# Variants of a minibinder against a mycobacterial polyketide cyclase family protein

The target, a Mycobacteriaceae protein of the polyketide cyclase / dehydrase and lipid transport family, or one domain of it: MILLERSFAYTPLHVWGVMVDPDLWSLHTTGFRPEVGCEYRITHPAILGTRLLGTGDCTVVAADPGELLSVELVGAVREGDPARWTISHRLTAEDAATTLTTYLEGVDINDHSEKVLMRIVAESTARSAHLLGERLAKSPNANRAAPHSEQKNTPELR

The starting 72-residue minibinder: GRIIRVELTAEEAEEFVRRAIARGGEDPIELYIRDPELSSDEIIDRAAKLIALIAAESEKPERFRIALLNEQ

Modelled complex:
């Protein structure tokens, strides 16, 4: 299930470097590092009338710089089986741009609480992608993503 | 403790939350969303946007609890 697909006029490694900044993630995040096996937590308001308690325990399951960040989310619930999702952020190089594709796996589309959580994650992802674009635009080195040969004006020597 | 309990439409809830975040404070807020002009799915969509806002902008997201009164 694709949540977002968006292109940025920067290299995959530049996009990666900004993307893995913990301050980028709109959901309140504690302890994130882009390293396989890293365990961290997300927090959001509890939703009365759903099974959701407002926390998720996350584990980084893939962290390939400039290519893929995947995390497993276990959403805390009052009762029943927890939501257990894989959230993946894939970067694909296309000429002078990078396409970010964020997608979910393991969602039970027949579960009311998981549908609500999916909407929350989708909105958070959209906010984070907007912030990513803003931060990329402020990086001085990122503005050189379209390099030109340095001027090689031959001296009057010709 | 005091718990601030309010029942609002989806549009009123967004304004209330923005004011509460801007004002700050630690009082727990239980926000009940009832909107007779919206379907249950529309209420969920508006609530998800509101929750993402709280999670992104509040220093204490757990201060808020959201209840959907048009929910089955």
């Amino acid at each position: 299930m694709i949540l977002l697909e968006r292109s940025f006029a920067y290299t995959p490694l530049h996009v990666w470097g900004v993307m893995v900044d913990p301050d980028l993630w709109s959901l309140h995040t504690t302890g994130f590092r882009p390293e396989v096996g890293c365990e961290y937590r997300i927090t959001h308001p509890a939703i009365l009338g759903t099974r959701l308690l407002g926390t998720g325990d996350c584990t980084v399951v893939a962290a390939d710089p400039g290519e893929l960040l995947s995390v497993e989310l276990v959403g805390a619930v009052r009762e029943g089986d927890p939501a257990r999702w894989t959230i993946s952020h894939r970067l694909t190089a296309e000429d002078a741009a990078t396409t970010l594709t964020t997608y979910l796996e393991g969602v039970d589309i027949n579960d009311h609480s998981e549908k609500v959580l999916m909407r929350i994650v989708a909105e958070s992802t959209a906010r984070s992608a907007h912030l990513l674009g803003e931060r990329l635009a402020k990086s001085p080195n990122a503005n050189r993503a379209a390099p030109h040969s340095e001027q090689k004006n031959t001296p009057e020597l010709r | 403790g005091r718990i601030i309990r309010v029942e609002l439409t989806a549009e009123e809830a967004e304004e209330f939350v923005r004011r509460a975040i801007a004002r700050g404070g630690e009082d727990p807020i239980e926000l009940y969303i009832r909107d007779p002009e919206l379907s249950s799915d529309e209420i969920i969509d508006r609530a998800a946007k509101l929750i993402a806002l709280i999670a992104a902008e509040s220093e204490k997201p757990e201060r808020f609890r959201i209840a959907l009164l048009n929910e089955q």

The site combined a helical face of the target, bearing H112, R119, I120, E123 and R127, with the mostly loop segments S26–H28 and H44–L48. The binder's second helix spanned these regions, and its third strand formed backbone hydrogen bonds with target A46 and L48.

All structures and binding effects described here were computed, not measured. Each variant was built on, and compared with, the best design so far, called the working design. Mutations always refer to the binder.

## A55T

Binder A55, in the second helix, rested against target L27 and H44. Threonine left predicted affinity about the same. It touched L27 but not H44, and binder E71 lost its hydrogen bond to target H112. The larger side chain seemed tolerated, but was not kept.

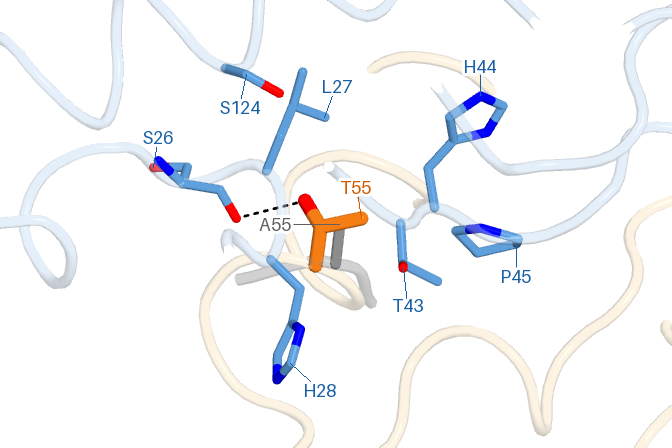
A55T near target L27 and H44, with the old side chain gray, the new one orange and target residues blue. The close-ups each come from a single predicted structure, whose polar contacts are dashed; the text follows the consensus of the predictions, so the two can differ.

## A48D+F64W

Binder A48, in the second helix, lay against target R119 and I120, while F64, in the third strand, met target P45. Predicted affinity fell sharply, and the binder could not be placed reliably. A carboxylate beside I120 or an oversized ring at P45 could each have been responsible.

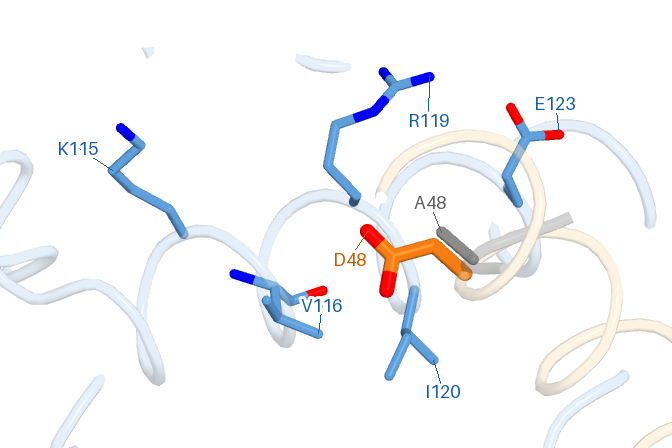
A48D laid onto the working design's pose, near target R119, I120 and E123.

## A52K

A helical turn beyond A48, binder A52 touched target E123. The predicted effect of lysine was strongly negative, and no dependable binding pose emerged. Although lysine can pair with glutamate, its long, charged side chain probably did not fit between the helices.

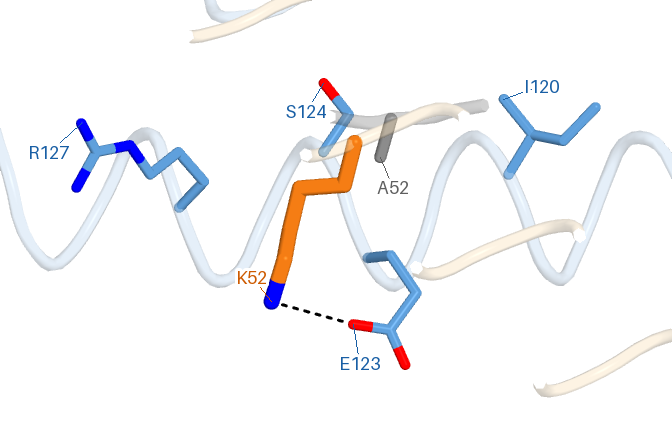
A52K among target I120, E123, S124 and R127.

## I51L+E71G

Binder I51, in the second helix, contacted target P45, I47 and I120; loop residue E71 touched and hydrogen-bonded to target H112. Together the mutations were expected to hurt. Leucine kept the same partners, but glycine let go of H112. Binder A55 and P61 also lost target H44, and R65 lost target L48. Altered branching or the missing glutamate may have unsettled the fit.

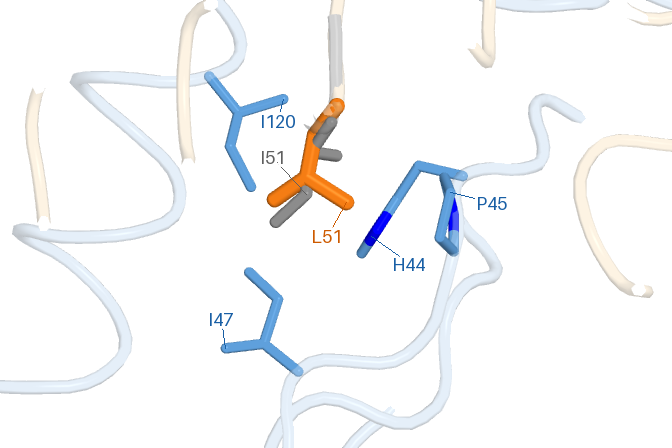
I51L beside target H44, P45, I47 and I120.

## A48G

This mutation removed the binder methyl group facing target R119 and I120. Predicted affinity fell. Glycine only grazed those residues and target E123, and binder A55 and P61 lost target H44. A new salt bridge from binder D41 to target K115 did not compensate. Alanine probably both filled a small space and steadied the helix.

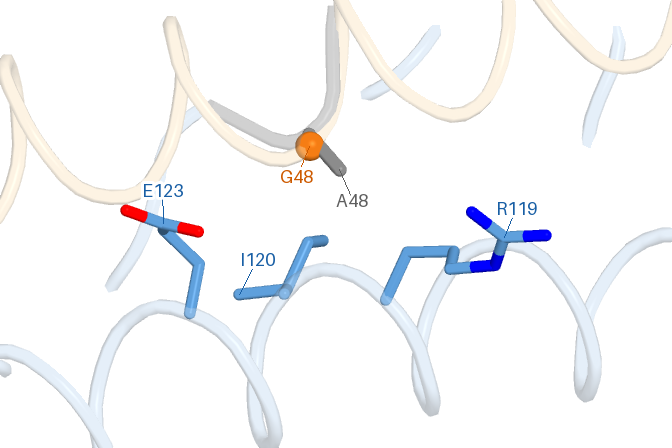
A48G opposite target R119, I120 and E123.

## E57F+P61I

Binder E57, late in the second helix, formed a salt bridge with target R127, and P61, in the following loop, touched target H28 and H44. The predicted effect was neutral, and neither mutation was kept. Phenylalanine leaned on R127 and isoleucine additionally reached target T43 and P45, while binder A55 lost H44 and E71 lost its hydrogen bond. Broader nonpolar contact may have offset the lost interactions.

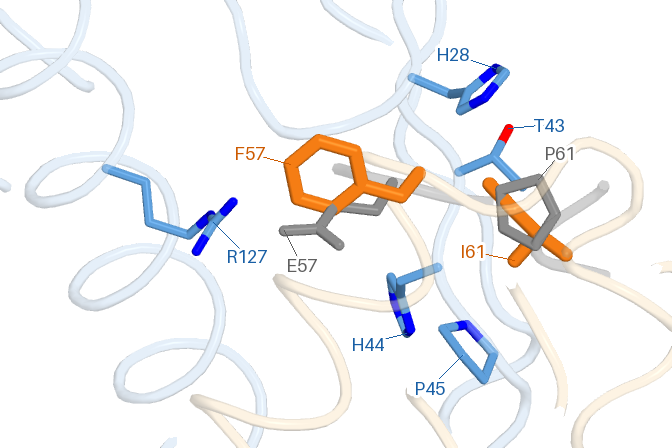
E57F and P61I with target H28, T43, H44, P45 and R127.

## A48K

Lysine replaced the binder alanine that sat against target R119 and I120. This was expected to hurt severely, and the complex could not be modelled with confidence. Crowding and repulsion from R119 were plausible causes. Taken with glycine's result, this suggested a space about the size of a methyl group.

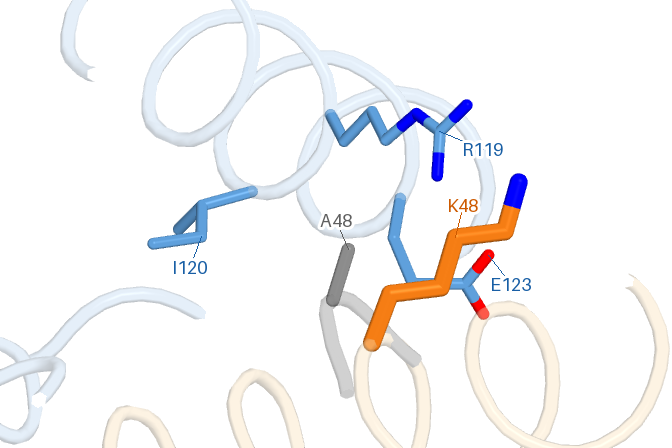
A48K near target R119, I120 and E123.

## L53D+A67I

Binder L53, in the second helix, brushed target R127, and A67, in the third strand, contacted target L48. Predicted affinity dropped. Aspartate formed a salt bridge with R127, isoleucine stayed on L48, and binder L68 reached target I47, yet binder A55 and P61 both lost target H44. The additions may have cost the fit around H44, though neither mutation could be blamed alone.

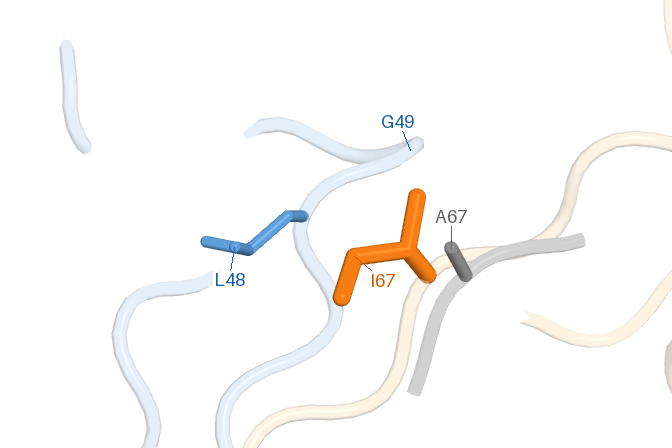
A67I beside target L48 and G49.

## E62R+R63K

In the binder loop before the third strand, E62 made marginal contact with target T43, and R63 had no lasting partner. Predicted affinity hardly moved, so the working design stood. The new arginine lay against target T43 and T55, the lysine stayed free, and binder E71 lost its hydrogen bond. Extra contact at this edge apparently counted for little.

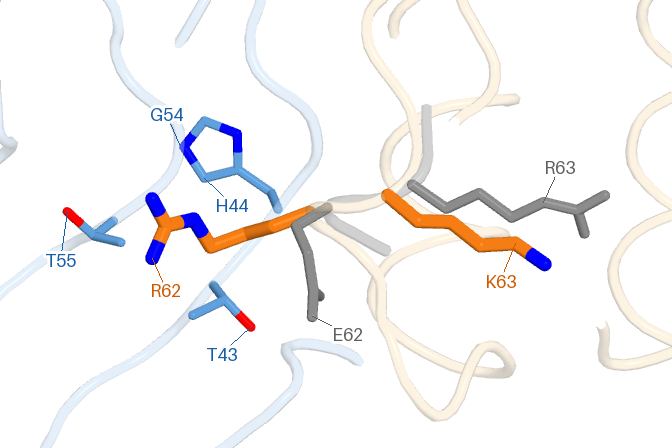
E62R and R63K near target T43, H44 and T55.

## A52W

Tryptophan took the place of the binder alanine touching target E123. The predicted effect was negative, though less so than for lysine. No reliable pose was available to explain it, but the large ring probably exceeded the available room.

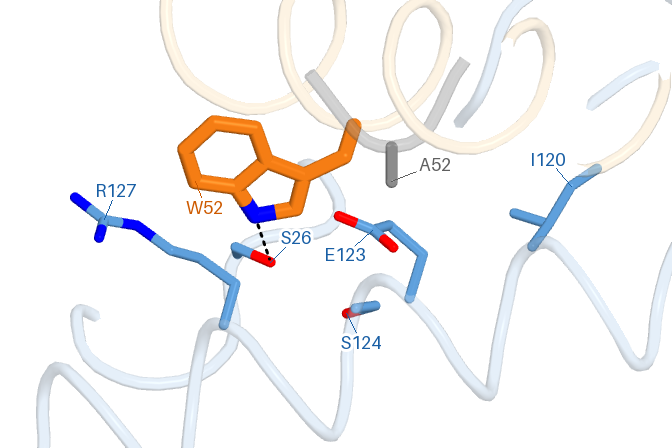
A52W with target S26, I120, E123, S124 and R127.

## D45E

Binder D45, in the second helix, made a salt bridge with target R119. Lengthening it was expected neither to help nor to hurt, and aspartate stayed. Glutamate preserved the bridge but approached the like charge of target E123. Binder A56 and E57 settled against target R127, while E71 lost its hydrogen bond. These gains and costs may have cancelled.

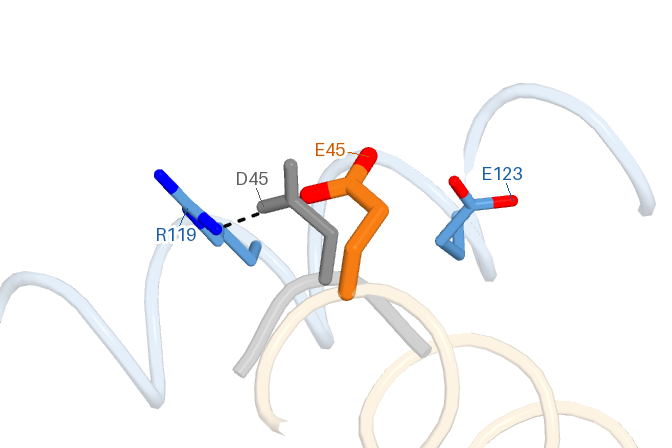
D45E beside target R119 and E123.

## F64R

The ring of binder F64 rested on target P45. With arginine there, predicted affinity fell. The new residue still touched P45 and added a backbone hydrogen bond to target A46, while binder D45 gained contact with target R119. Aromatic rings stack well against proline, and a flexible, charged chain was probably a poor substitute.

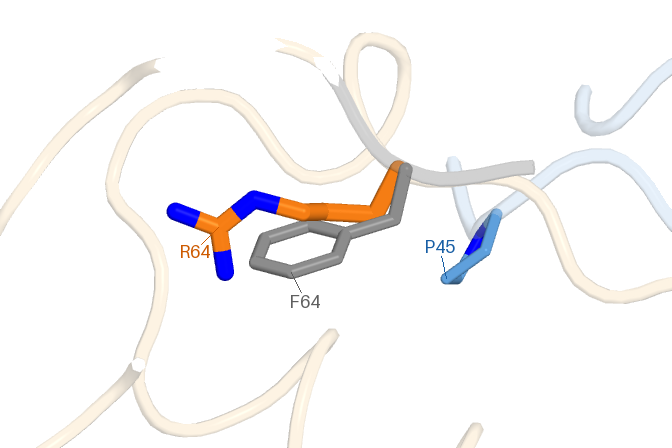
F64R against target P45.

## I54F

Binder I54 also contacted target P45, from the second helix. Phenylalanine was expected to hurt binding. It found no stable contact with the target, binder R65 lost target L48, and E71 lost its hydrogen bond. The rigid ring likely could not occupy the space that suited isoleucine.

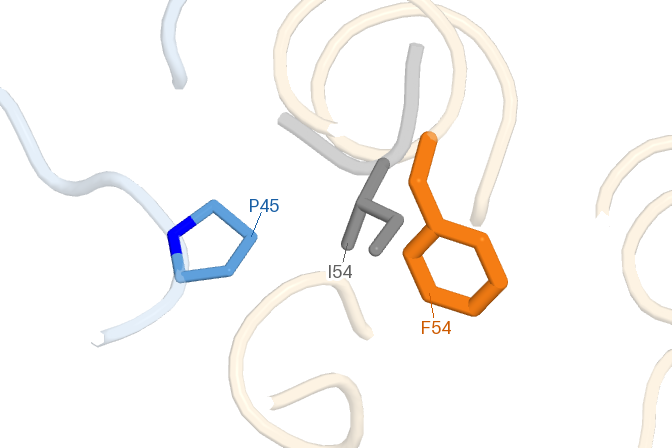
I54F near target P45.

## P28I

Binder P28, in the second strand, had no lasting contact with the target. Predicted affinity rose, and P28I entered the working design. Isoleucine also stayed off the target, but binder A52 gained target S124, while E71 lost its hydrogen bond to target H112. Isoleucine favors strands and restores the backbone NH that proline lacks, so the benefit may have come through the binder's fold.

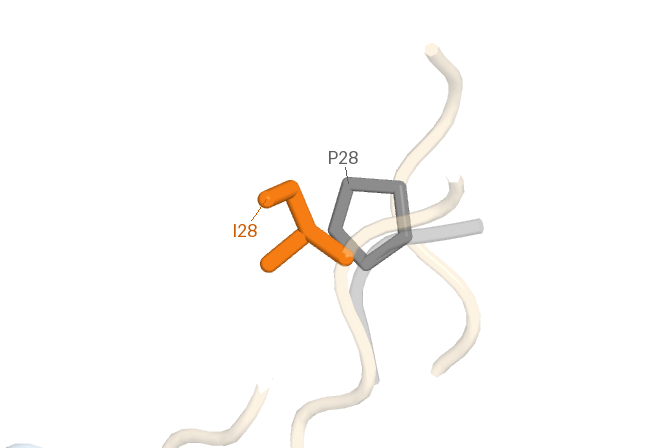
P28I, with no target residue close enough to be drawn.

## A52V

With P28I in place, binder A52 touched target E123 and S124. The predicted effect of valine was positive, and it was carried forward. It retained both partners and reached target R127. A compact nonpolar branch probably filled space that alanine left open and that lysine and tryptophan, on the earlier design, had overrun.

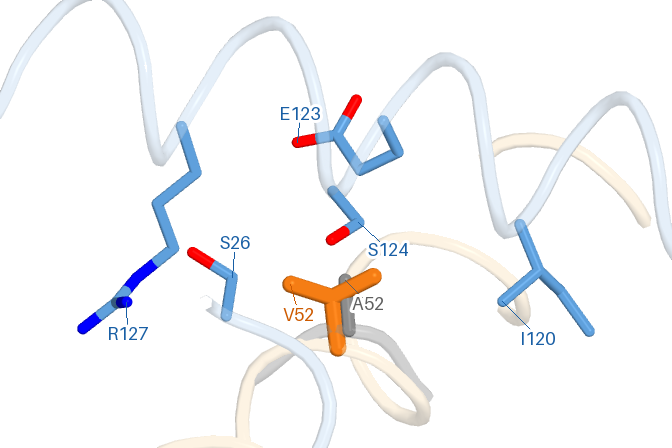
A52V among target I120, E123, S124 and R127.

## E57M+I66N

Binder E57 paired with target R127, and I66, in the third strand, made backbone hydrogen bonds to target A46 and L48. This variant lowered predicted affinity. Methionine only skimmed R127, whereas asparagine preserved the backbone bonds. Binder A55 lost a backbone bond to target H28 and P61 lost target H44, although binder D41 and I44 gained target K115 and V116, respectively. The missing salt bridge, the more polar strand, or both may have been the cause.

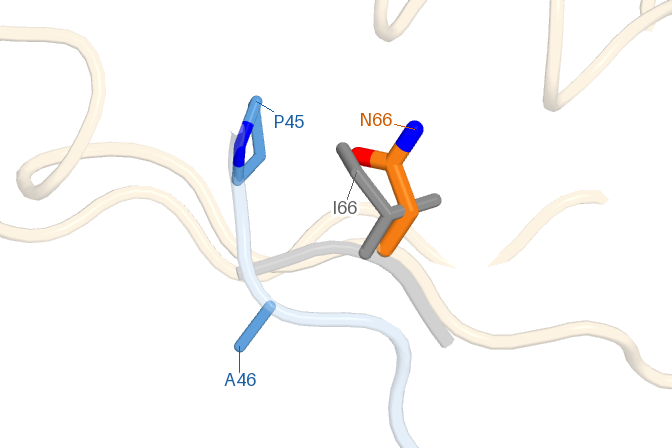
I66N beside target P45 and A46.

## A22E+R63K

Neither binder A22, in the first helix, nor loop residue R63 engaged the target steadily. Predicted affinity was essentially unchanged, and the pair was left behind. The replacements also remained clear of the target, which probably explained their lack of effect.

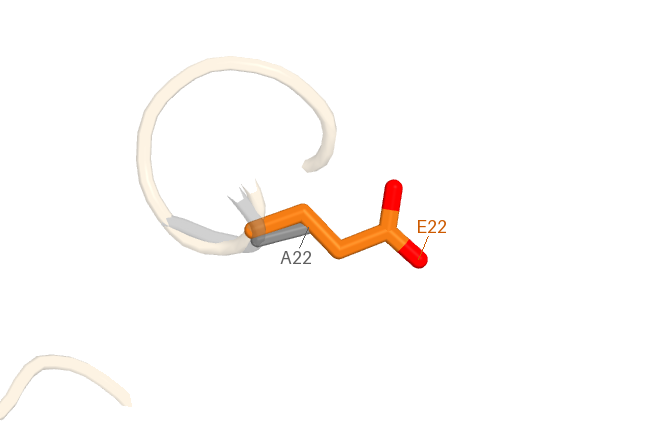
A22E, with no target residue near enough to show.

## L31I

Binder L31 lay in the second strand without a persistent target partner. Isoleucine had no appreciable predicted effect, so the working design did not change. It made no steady target contact either, and the fold seemed to accept both isomers.

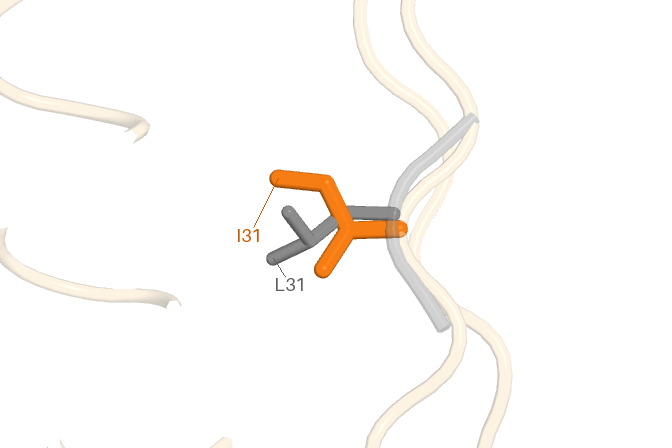
L31I, with no target residue within drawing range.

## V17G+L31I

Binder V17, in the first helix, and L31 both lacked steady contact with the target. The pair was expected to help, and both mutations joined the working design. Since L31I alone had been neutral, the gain pointed to V17G, by itself or in concert with I31. Neither new residue engaged the target, so the contacts did not explain the result.

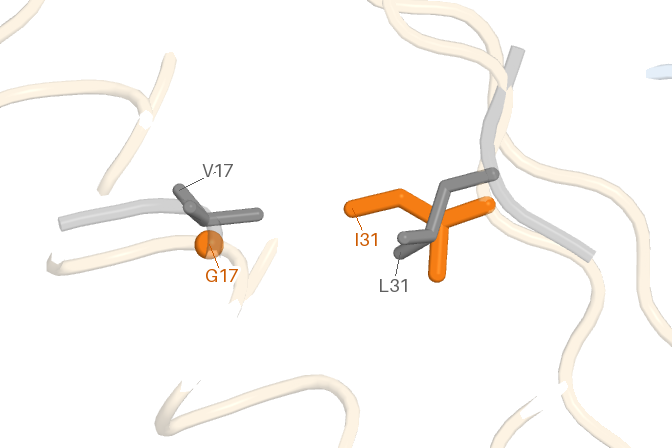
V17G and L31I, with no target residue close enough to appear.

## P28I+A52V+V17G+L31I

The best design overall carried these four mutations: GRIIRVELTAEEAEEFGRRAIARGGEDIIEIYIRDPELSSDEIIDRAAKLIVLIAAESEKPERFRIALLNEQ

Its predicted affinity was far above that of the start, and its interface was modelled with confidence.

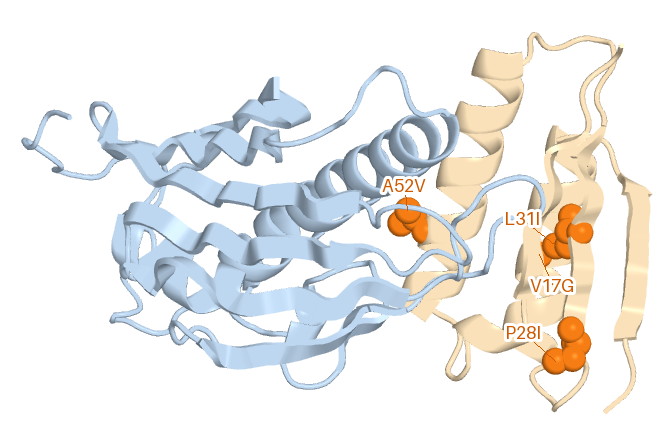
The final complex, with the target pale blue, the binder pale orange and the side chains changed by V17G, P28I, L31I and A52V as orange spheres.

## What the target wanted from a binder

The predictions favored a binder helix with closely sized nonpolar side chains. Against target R119 and I120, position 48 did best as alanine, ahead of glycine and far ahead of lysine. Position 52 did best as valine, which in the final model met target I120, E123, S124 and R127; lysine and tryptophan were disfavored. Binder I51 linked target I120 to the loop around P45, and I54 and F64 also covered that proline. Phenylalanine at 54 and arginine at 64 each lowered predicted affinity.

Around this center, the favored design used acidic side chains to meet the target's arginines: binder D41 and D45 paired with R119, and E57 with R127. Backbone hydrogen bonds joined binder A55 to target H28, A56 to target S26, and I66 to target A46 and L48. Binder A55 and P61 both touched target H44, and several variants with lower predicted affinity had lost that pair of contacts. The hydrogen bond from binder E71 to target H112 appeared dispensable.

Overall, the predictions favored a snug central fit and attention to the supporting fold, including isoleucine over proline in the second strand. They gave little reward for extra contacts at the rim, and argued against bulky or charged side chains at binder positions 48 and 52.